The starting design is a 65-residue helical minibinder, modelled against a BrnT family toxin from an unclassified Sphingobium.

Target sequence: MRIEYDPSKRQKTLDARGLDFESIVMMFDRFHLIRTDERKDYGEVRYIMLGLLDERPVICVWTPRGDAIRVISMRIADDDEREIYWRELDRSR

Starting design: QWISKKQIVEALEDASPEEKKKLLKILKSSKASFKKQAKFYSTFFKAYKKTGNKKVAVKKALKEN

Computed backbone of the complex, before any changes:
Amino acid sequence: MRIEYDPSKRQKTLDARGLDFESIVMMFDRFHLIRTDERKDYGEVRYIMLGLLDERPVICVWTPRGDAIRVISMRIADDDEREIYWRELDRSR
Amino acid sequence: QWISKKQIVEALEDASPEEKKKLLKILKSSKASFKKQAKFYSTFFKAYKKTGNKKVAVKKALKEN
């Protein structure tokens, strides 16, 4: 499976936040939570994943594209999202 | 609503041992399972949106993987 993205946005996110879109593969390997992104009608289904990178909770928005995944955005989780991550991880144990 | 792997496994309360084994293989954390996990979630959420039922959605996603 291939990972797609806007190269300019990938570089900006890496420079500003230290988060590499390619790292979504690692987020799938750790405990993670997923929901659909229903903030607006994007004309496609988008998913919000709350996972872990470098031991910090991270939010990643992605969408399926044929045999690939397109990464839309990636950011450090906020306080409420971090609390959800750790709480649900504890519940999963 | 946030969905975890535990909730997905629990949705198959009456699954056969074969179905449970297949589900656990798909949800296994590894580089090789990345593609299968992404495909599983795509099918699962499509069915879950239509039916509101996790059990139905998991069964559909297993059938199509």

All structures and outcomes here come from computation, so they are plausible predictions that no experiment has confirmed.

The binder's N-terminal loop lies along a target strand. Its W2 nestles among the target's L33, I34, R35, I48, L50, I59 and I84, and its I3 pairs backbone to backbone with I34. From the first helix, K6 reaches the target's R91 and S92, while S29, in a loop, hydrogen bonds to the backbone of the target's D29.

The third helix supplies most other contacts. Its F34 covers the target's M1, V25, F28 and I69, with K35 against M1 and Q37 against F28. Farther along, Y41 hydrogen bonds to the target's H32, and F45 rests on the target's I34, R35, T36 and Y47. Each variant makes its replacements in the working design, the best binder so far, and is compared with it.

What happens with S29->H in the loop and F45->Y in the third helix? Predicted binding is weaker, so the starting design stays. H29 still touches the target's D29 but lacks serine's hydrogen bond to its backbone, although the binder's K31 now makes a backbone hydrogen bond to D29. Y45 keeps the contacts of phenylalanine and adds a hydrogen bond to the backbone of the target's I34. The new bonds bring no net benefit, and the contacts do not show which replacement is responsible.

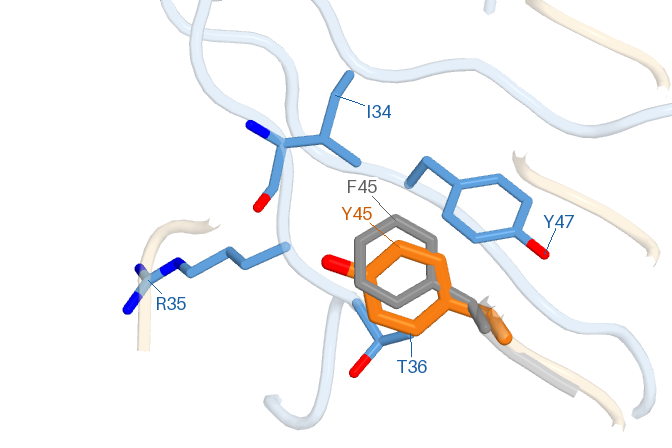
F45->Y beside the target's I34, R35, T36 and Y47, with the old side chain in gray, the new one in orange and target residues in blue. Here and below, any dashes link polar atoms that lie close in one sampled model; some don't hold up in repeat predictions, and the text doesn't count them.

How does the third helix respond to K31->L and F34->H? There is a predicted loss, and the pair is dropped. The variant cannot be placed on the target reliably, so its contacts are unknown. K31 has no steady partner in the working design, whereas F34 covers the patch around the target's V25 and F28. Histidine may suit that patch poorly, though leucine could also contribute.

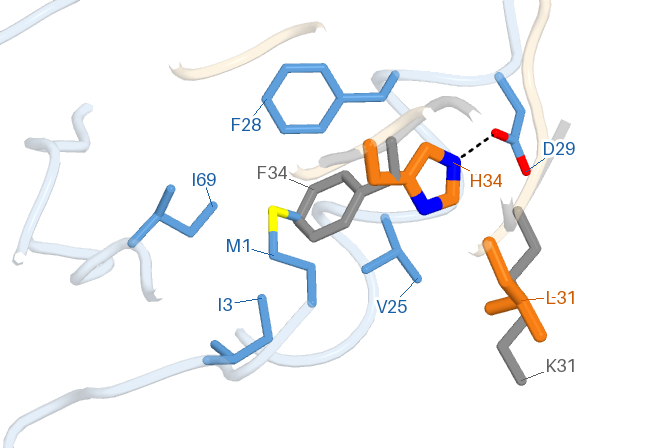
F34->H and K31->L, with the target's M1, I3, V25, F28, D29 and I69.

What about K6->S in the first helix together with F45->W? The predicted effect is negative, and neither is kept. The variant's position is uncertain. Serine is probably too short to reach the target's R91 and S92 as lysine does, and tryptophan may be too bulky for the site between the target's I34 and Y47.

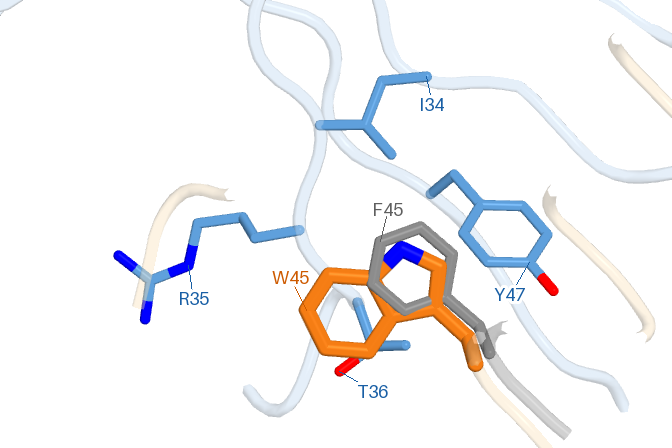
F45->W next to the target's I34, R35, T36 and Y47.

Suppose the first helix takes K5->E and the third takes F45->A? Predicted binding is much weaker, and the working design is unchanged. No dependable arrangement of the complex emerges. K5 only grazes the target's F28 and H32, while F45 lies against the target's I34, R35, T36 and Y47. Removing the ring is therefore the likelier cause, although the charge reversal is not tested alone.

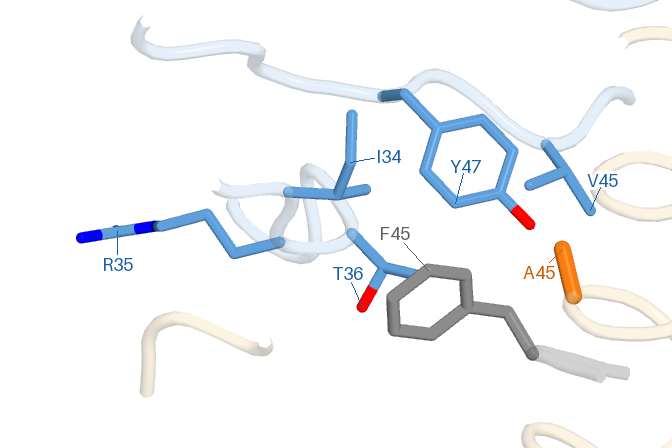
F45->A amid the target's I34, R35, T36, V45 and Y47.

What follows from F34->R and A38->V, one turn apart in the third helix? There is a large predicted gain, and this variant becomes the working design. R34 gives up the ring's broad hydrophobic contact but stays against the target's V25, hydrogen bonds to its backbone and forms a salt bridge with the target's D29. Where alanine only brushes the target's M1, F28, W62 and I69, V38 packs against them.

The two appear complementary, with valine taking over hydrophobic surface while arginine engages the polar rim. Their separate contributions are unknown.

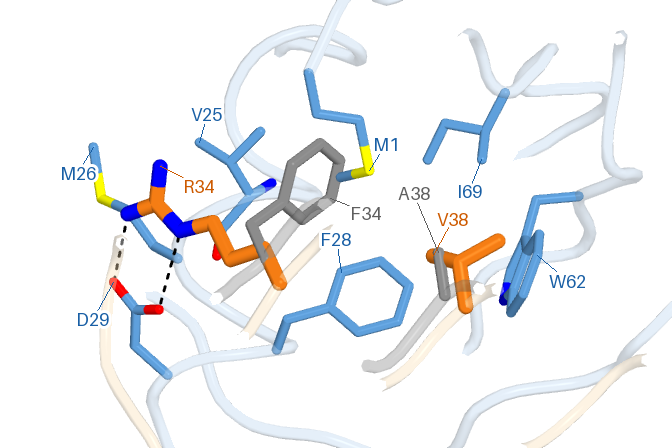
F34->R and A38->V, with the target's M1, V25, M26, F28, D29, W62 and I69.

How does the design fare with S30->F in the loop and V38->S? The modelled interface deteriorates sharply, so both are discarded. The variant finds no trustworthy placement. Serine would put a small polar group where valine meets the target's M1, F28, W62 and I69, probably leaving that hydrophobic patch poorly filled. S30 only skims the target's D29, and a large ring there may add trouble of its own.

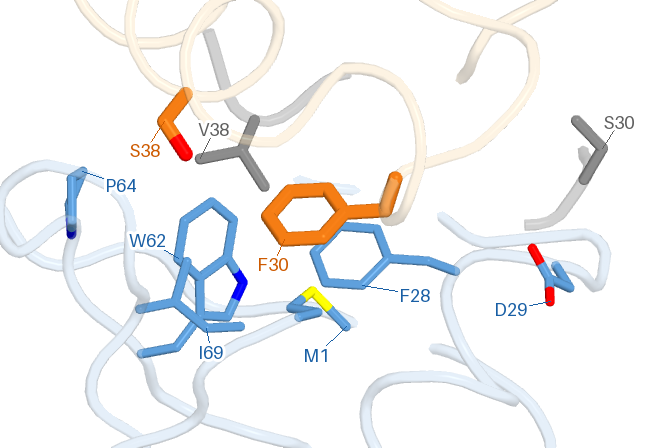
V38->S and S30->F near the target's M1, F28, D29, W62, P64 and I69.

What is the effect of K35->R and Y41->L in the third helix? The pair is predicted to be damaging and is set aside. At binder position 35, arginine is as marginal a neighbor of the target's D67 as lysine is. Y41 hydrogen bonds to the target's H32 and packs against H32 and I34, but L41 makes only glancing contact with I34 and Y47. The binder's S29 also loses its hydrogen bond to the target's D29. The contacts point mainly to leucine, which lacks both the reach and the hydroxyl of tyrosine.

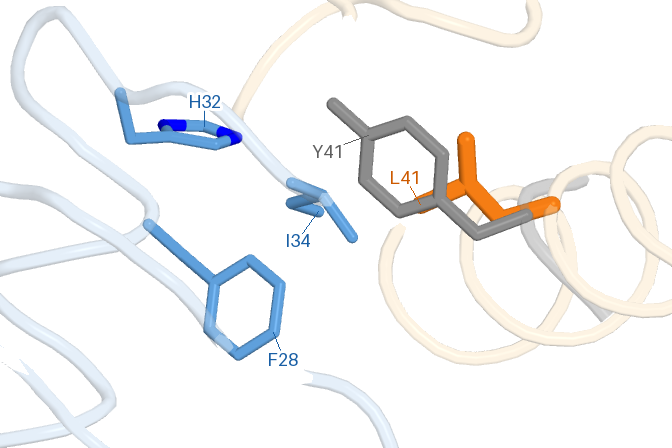
Y41->L with the target's F28, H32 and I34.

And if the same helix carries K31->H and Q37->W? The predicted loss is large, and the working design stands. Position 31 merely trades a faint contact with the target's D29 for one with M1. W37 keeps glutamine's contact with the target's F28 and extends to I34 and W62. However, the binder's V38 leaves F28, R34 stops packing against V25, and S29 loses its hydrogen bond to D29. The bulky ring seems to win its contacts by displacing its neighbors.

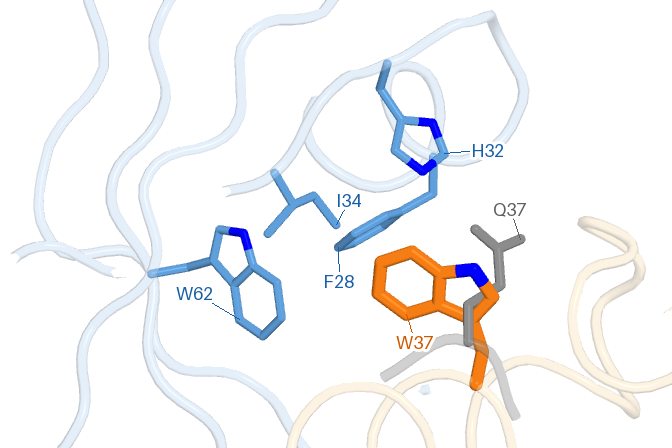
Q37->W among the target's F28, H32, I34 and W62.

What comes of K6->R in the first helix and S29->G in the loop? Predicted binding is stronger, and both replacements join the working design. Lysine's hydrogen bond to the backbone of the target's R91 gives way to a salt bridge from R6 to the target's E88, with packing against R91 and S92. That brings R6 close to the like charge of R91, a cost the salt bridge may outweigh.

G29 loses serine's hydrogen bond and only brushes the target's F28 and D29, so that bond appears dispensable. Glycine might also ease the loop's geometry, so the credit cannot go to arginine alone.

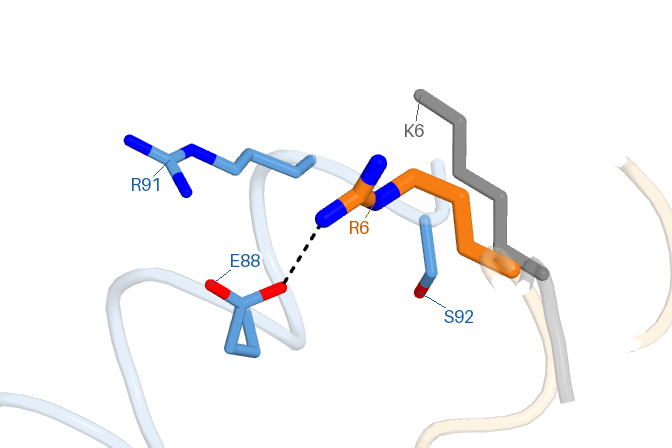
K6->R facing the target's E88, R91 and S92.

What do A11->E in the first helix and K21->E in the second do? They are predicted to be tolerated, with essentially no change, and are not adopted. Neither position touches the target steadily before or after, which probably explains why the added negative charge matters so little.

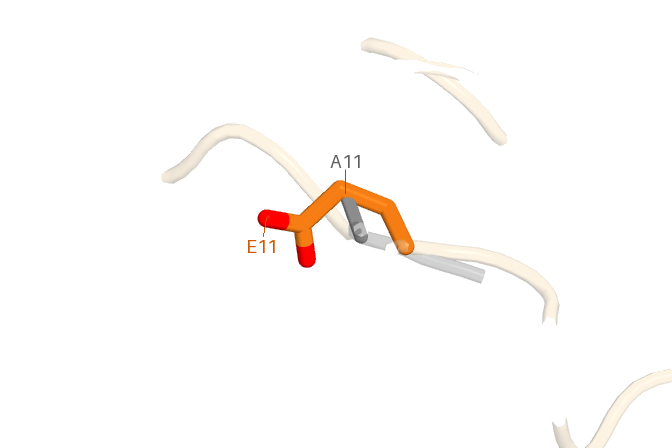
A11->E, with no target residue near enough to be drawn.

How about K25->E in the second helix with V58->A in the fourth? Predicted binding is about the same, so the working design is retained. Both positions remain without a steady target partner. The binder's R34 regains a hydrogen bond to the backbone of the target's V25, but this brings no evident advantage.

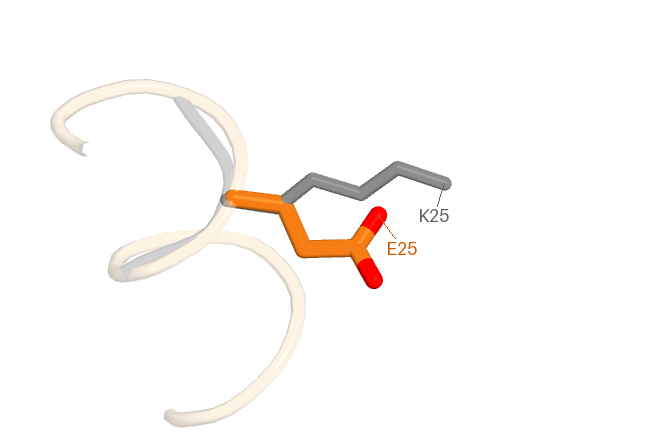
K25->E, which has no target residue close enough to show.

Where do S42->G and F45->L in the third helix lead? The modelled interface deteriorates, and the variant is passed over. Position 42 stays in light contact with the target's Y47. L45 still meets the target's I34, R35 and Y47 but no longer reaches T36. Elsewhere contacts shift: the binder's R34 moves from V25 to F28, V38 picks up M1, and K35 exchanges M1 for a salt bridge with D67. Leucine may cover the strand less well than a flat ring, and glycine may loosen the helix.

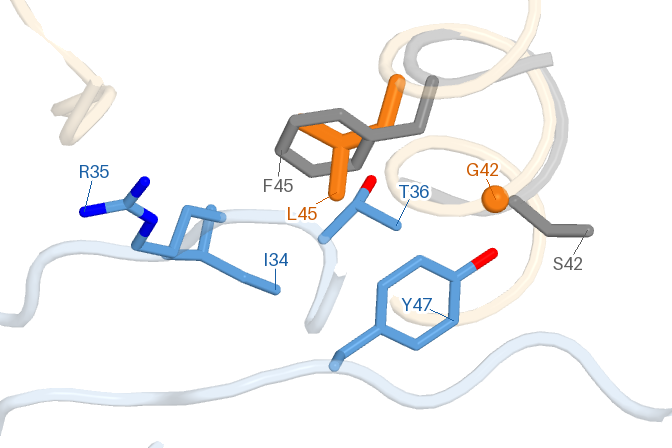
F45->L and S42->G alongside the target's I34, R35, T36 and Y47.

What results from W2->G in the N-terminal loop and V38->Y? The predicted effect is strongly negative, and neither is carried forward. How this variant would sit is unclear. Glycine removes the whole side chain from the hydrophobic site around the target's I48, L50, I59 and I84. Tyrosine may overfill the space valine occupies against the target's F28, W62 and I69. Either could account for the result.

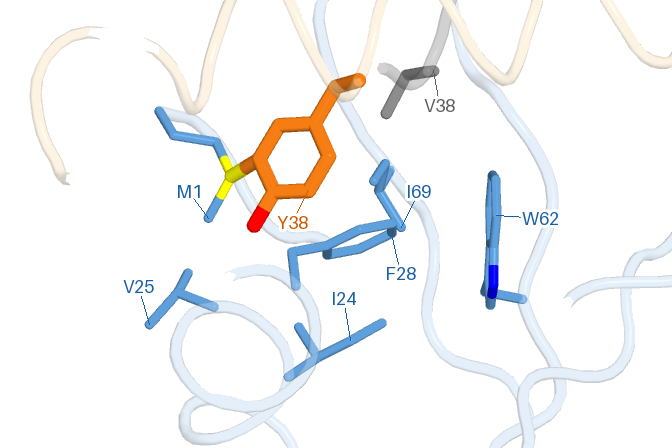
V38->Y with the target's M1, I24, V25, F28, W62 and I69.

What if V38->Y is paired with F45->Y instead? Predicted binding is again far weaker, and the working design holds. No reliable complex forms in the model, even with W2 intact. Y45 is compatible with a defined interface in the earlier variant containing it, so suspicion falls more on crowding at position 38, though the backgrounds differ.

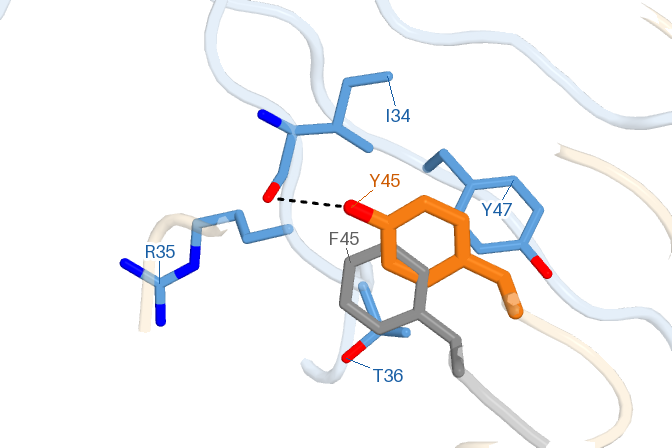
F45->Y against the target's I34, R35, T36 and Y47.

How do V38->N and F45->S affect the complex? They are predicted to be severely damaging and are left out. The variant's placement is too uncertain to read contacts from. Both put polar groups where hydrophobic side chains meet the target, one at F28, W62 and I69 and the other at I34 and Y47. The third helix plausibly loses its hold at both sites.

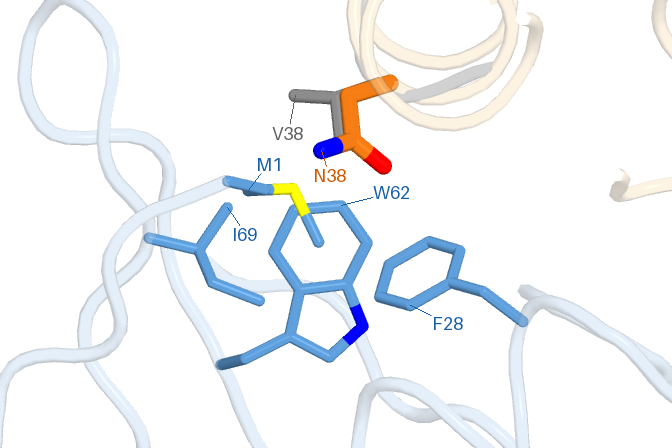
V38->N, with the variant laid onto the working design's pose, beside the target's M1, F28, W62 and I69.

What is the outcome of W2->L and R6->Q near the N-terminus? A large predicted loss follows, and both are rejected. L2 keeps the target's L33, I34 and R35 but falls short of I48, L50, I59 and I84. Q6 touches only the target's S92, losing the salt bridge to E88 and the packing against R91. A new contact between the binder's S4 and the target's L33 does not compensate. Reduced hydrophobic reach and lost charge pairing probably both matter.

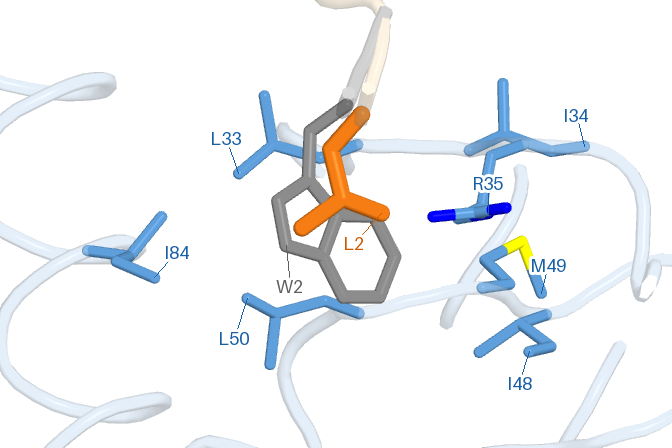
W2->L with the target's L33, I34, R35, I48, M49, L50 and I84.

What happens when R34->F is combined with Y41->R? The modelled interface deteriorates greatly, and the working design is kept. F34 recovers its original contacts with the target's F28 and I69 but forfeits the salt bridge to D29. R41 still hydrogen bonds to the target's H32 and touches I34, yet no longer packs against H32. The binder's Q37 also loses a hydrogen bond to the backbone of the target's F28.

New contacts from W2 to M49, V38 to M1 and S42 to Y47 do not offset this. The lost salt bridge and the lost tyrosine ring are both plausible causes.

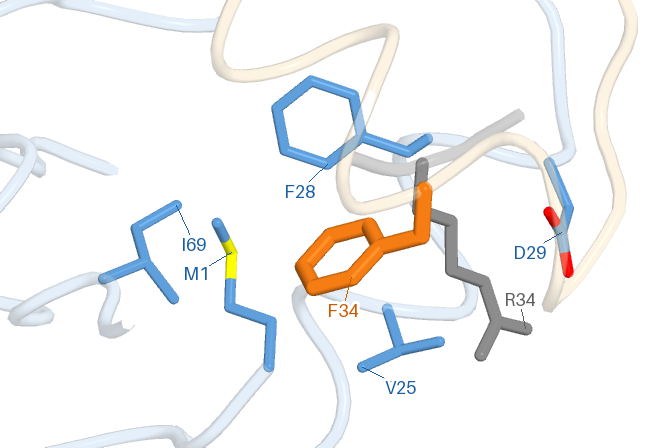
R34->F near the target's M1, V25, F28, D29 and I69.

The best design overall carries K6->R, S29->G, F34->R and A38->V. Its predicted binding is much stronger than that of the starting design, and its interface is modelled with confidence.

Final design: QWISKRQIVEALEDASPEEKKKLLKILKGSKASRKKQVKFYSTFFKAYKKTGNKKVAVKKALKEN

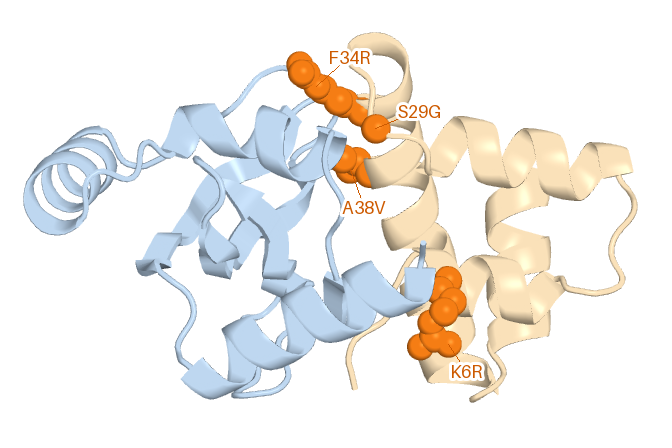
The whole final complex, with the target in pale blue, the binder in pale orange and the side chains that differ from the start as orange spheres.

The predictions favor a binder that holds this target through hydrophobic sites flanked by salt bridges, with the caveat that every replacement is tested in a pair. At the N-terminus they favor a large aromatic, W2, reaching the target's I48, L50, I59 and I84, next to the backbone pairing of I3 with the target's I34. Along the third helix they favor compact, hydrophobic V38 against the target's F28, W62 and I69, Y41 for a ring and a hydrogen bond at H32, and F45 lying across I34, R35, T36 and Y47. At the edges they favor arginines at binder positions 6 and 34, paired with the target's E88 and D29.

They disfavor smaller side chains at binder position 2, polar or bulky ones at 38, tryptophan at 37, and the tested alternatives to Y41 and F45. Glycine is accommodated at 29, and positions 11, 21, 25 and 58, away from the interface, accept the replacements tried with little predicted effect.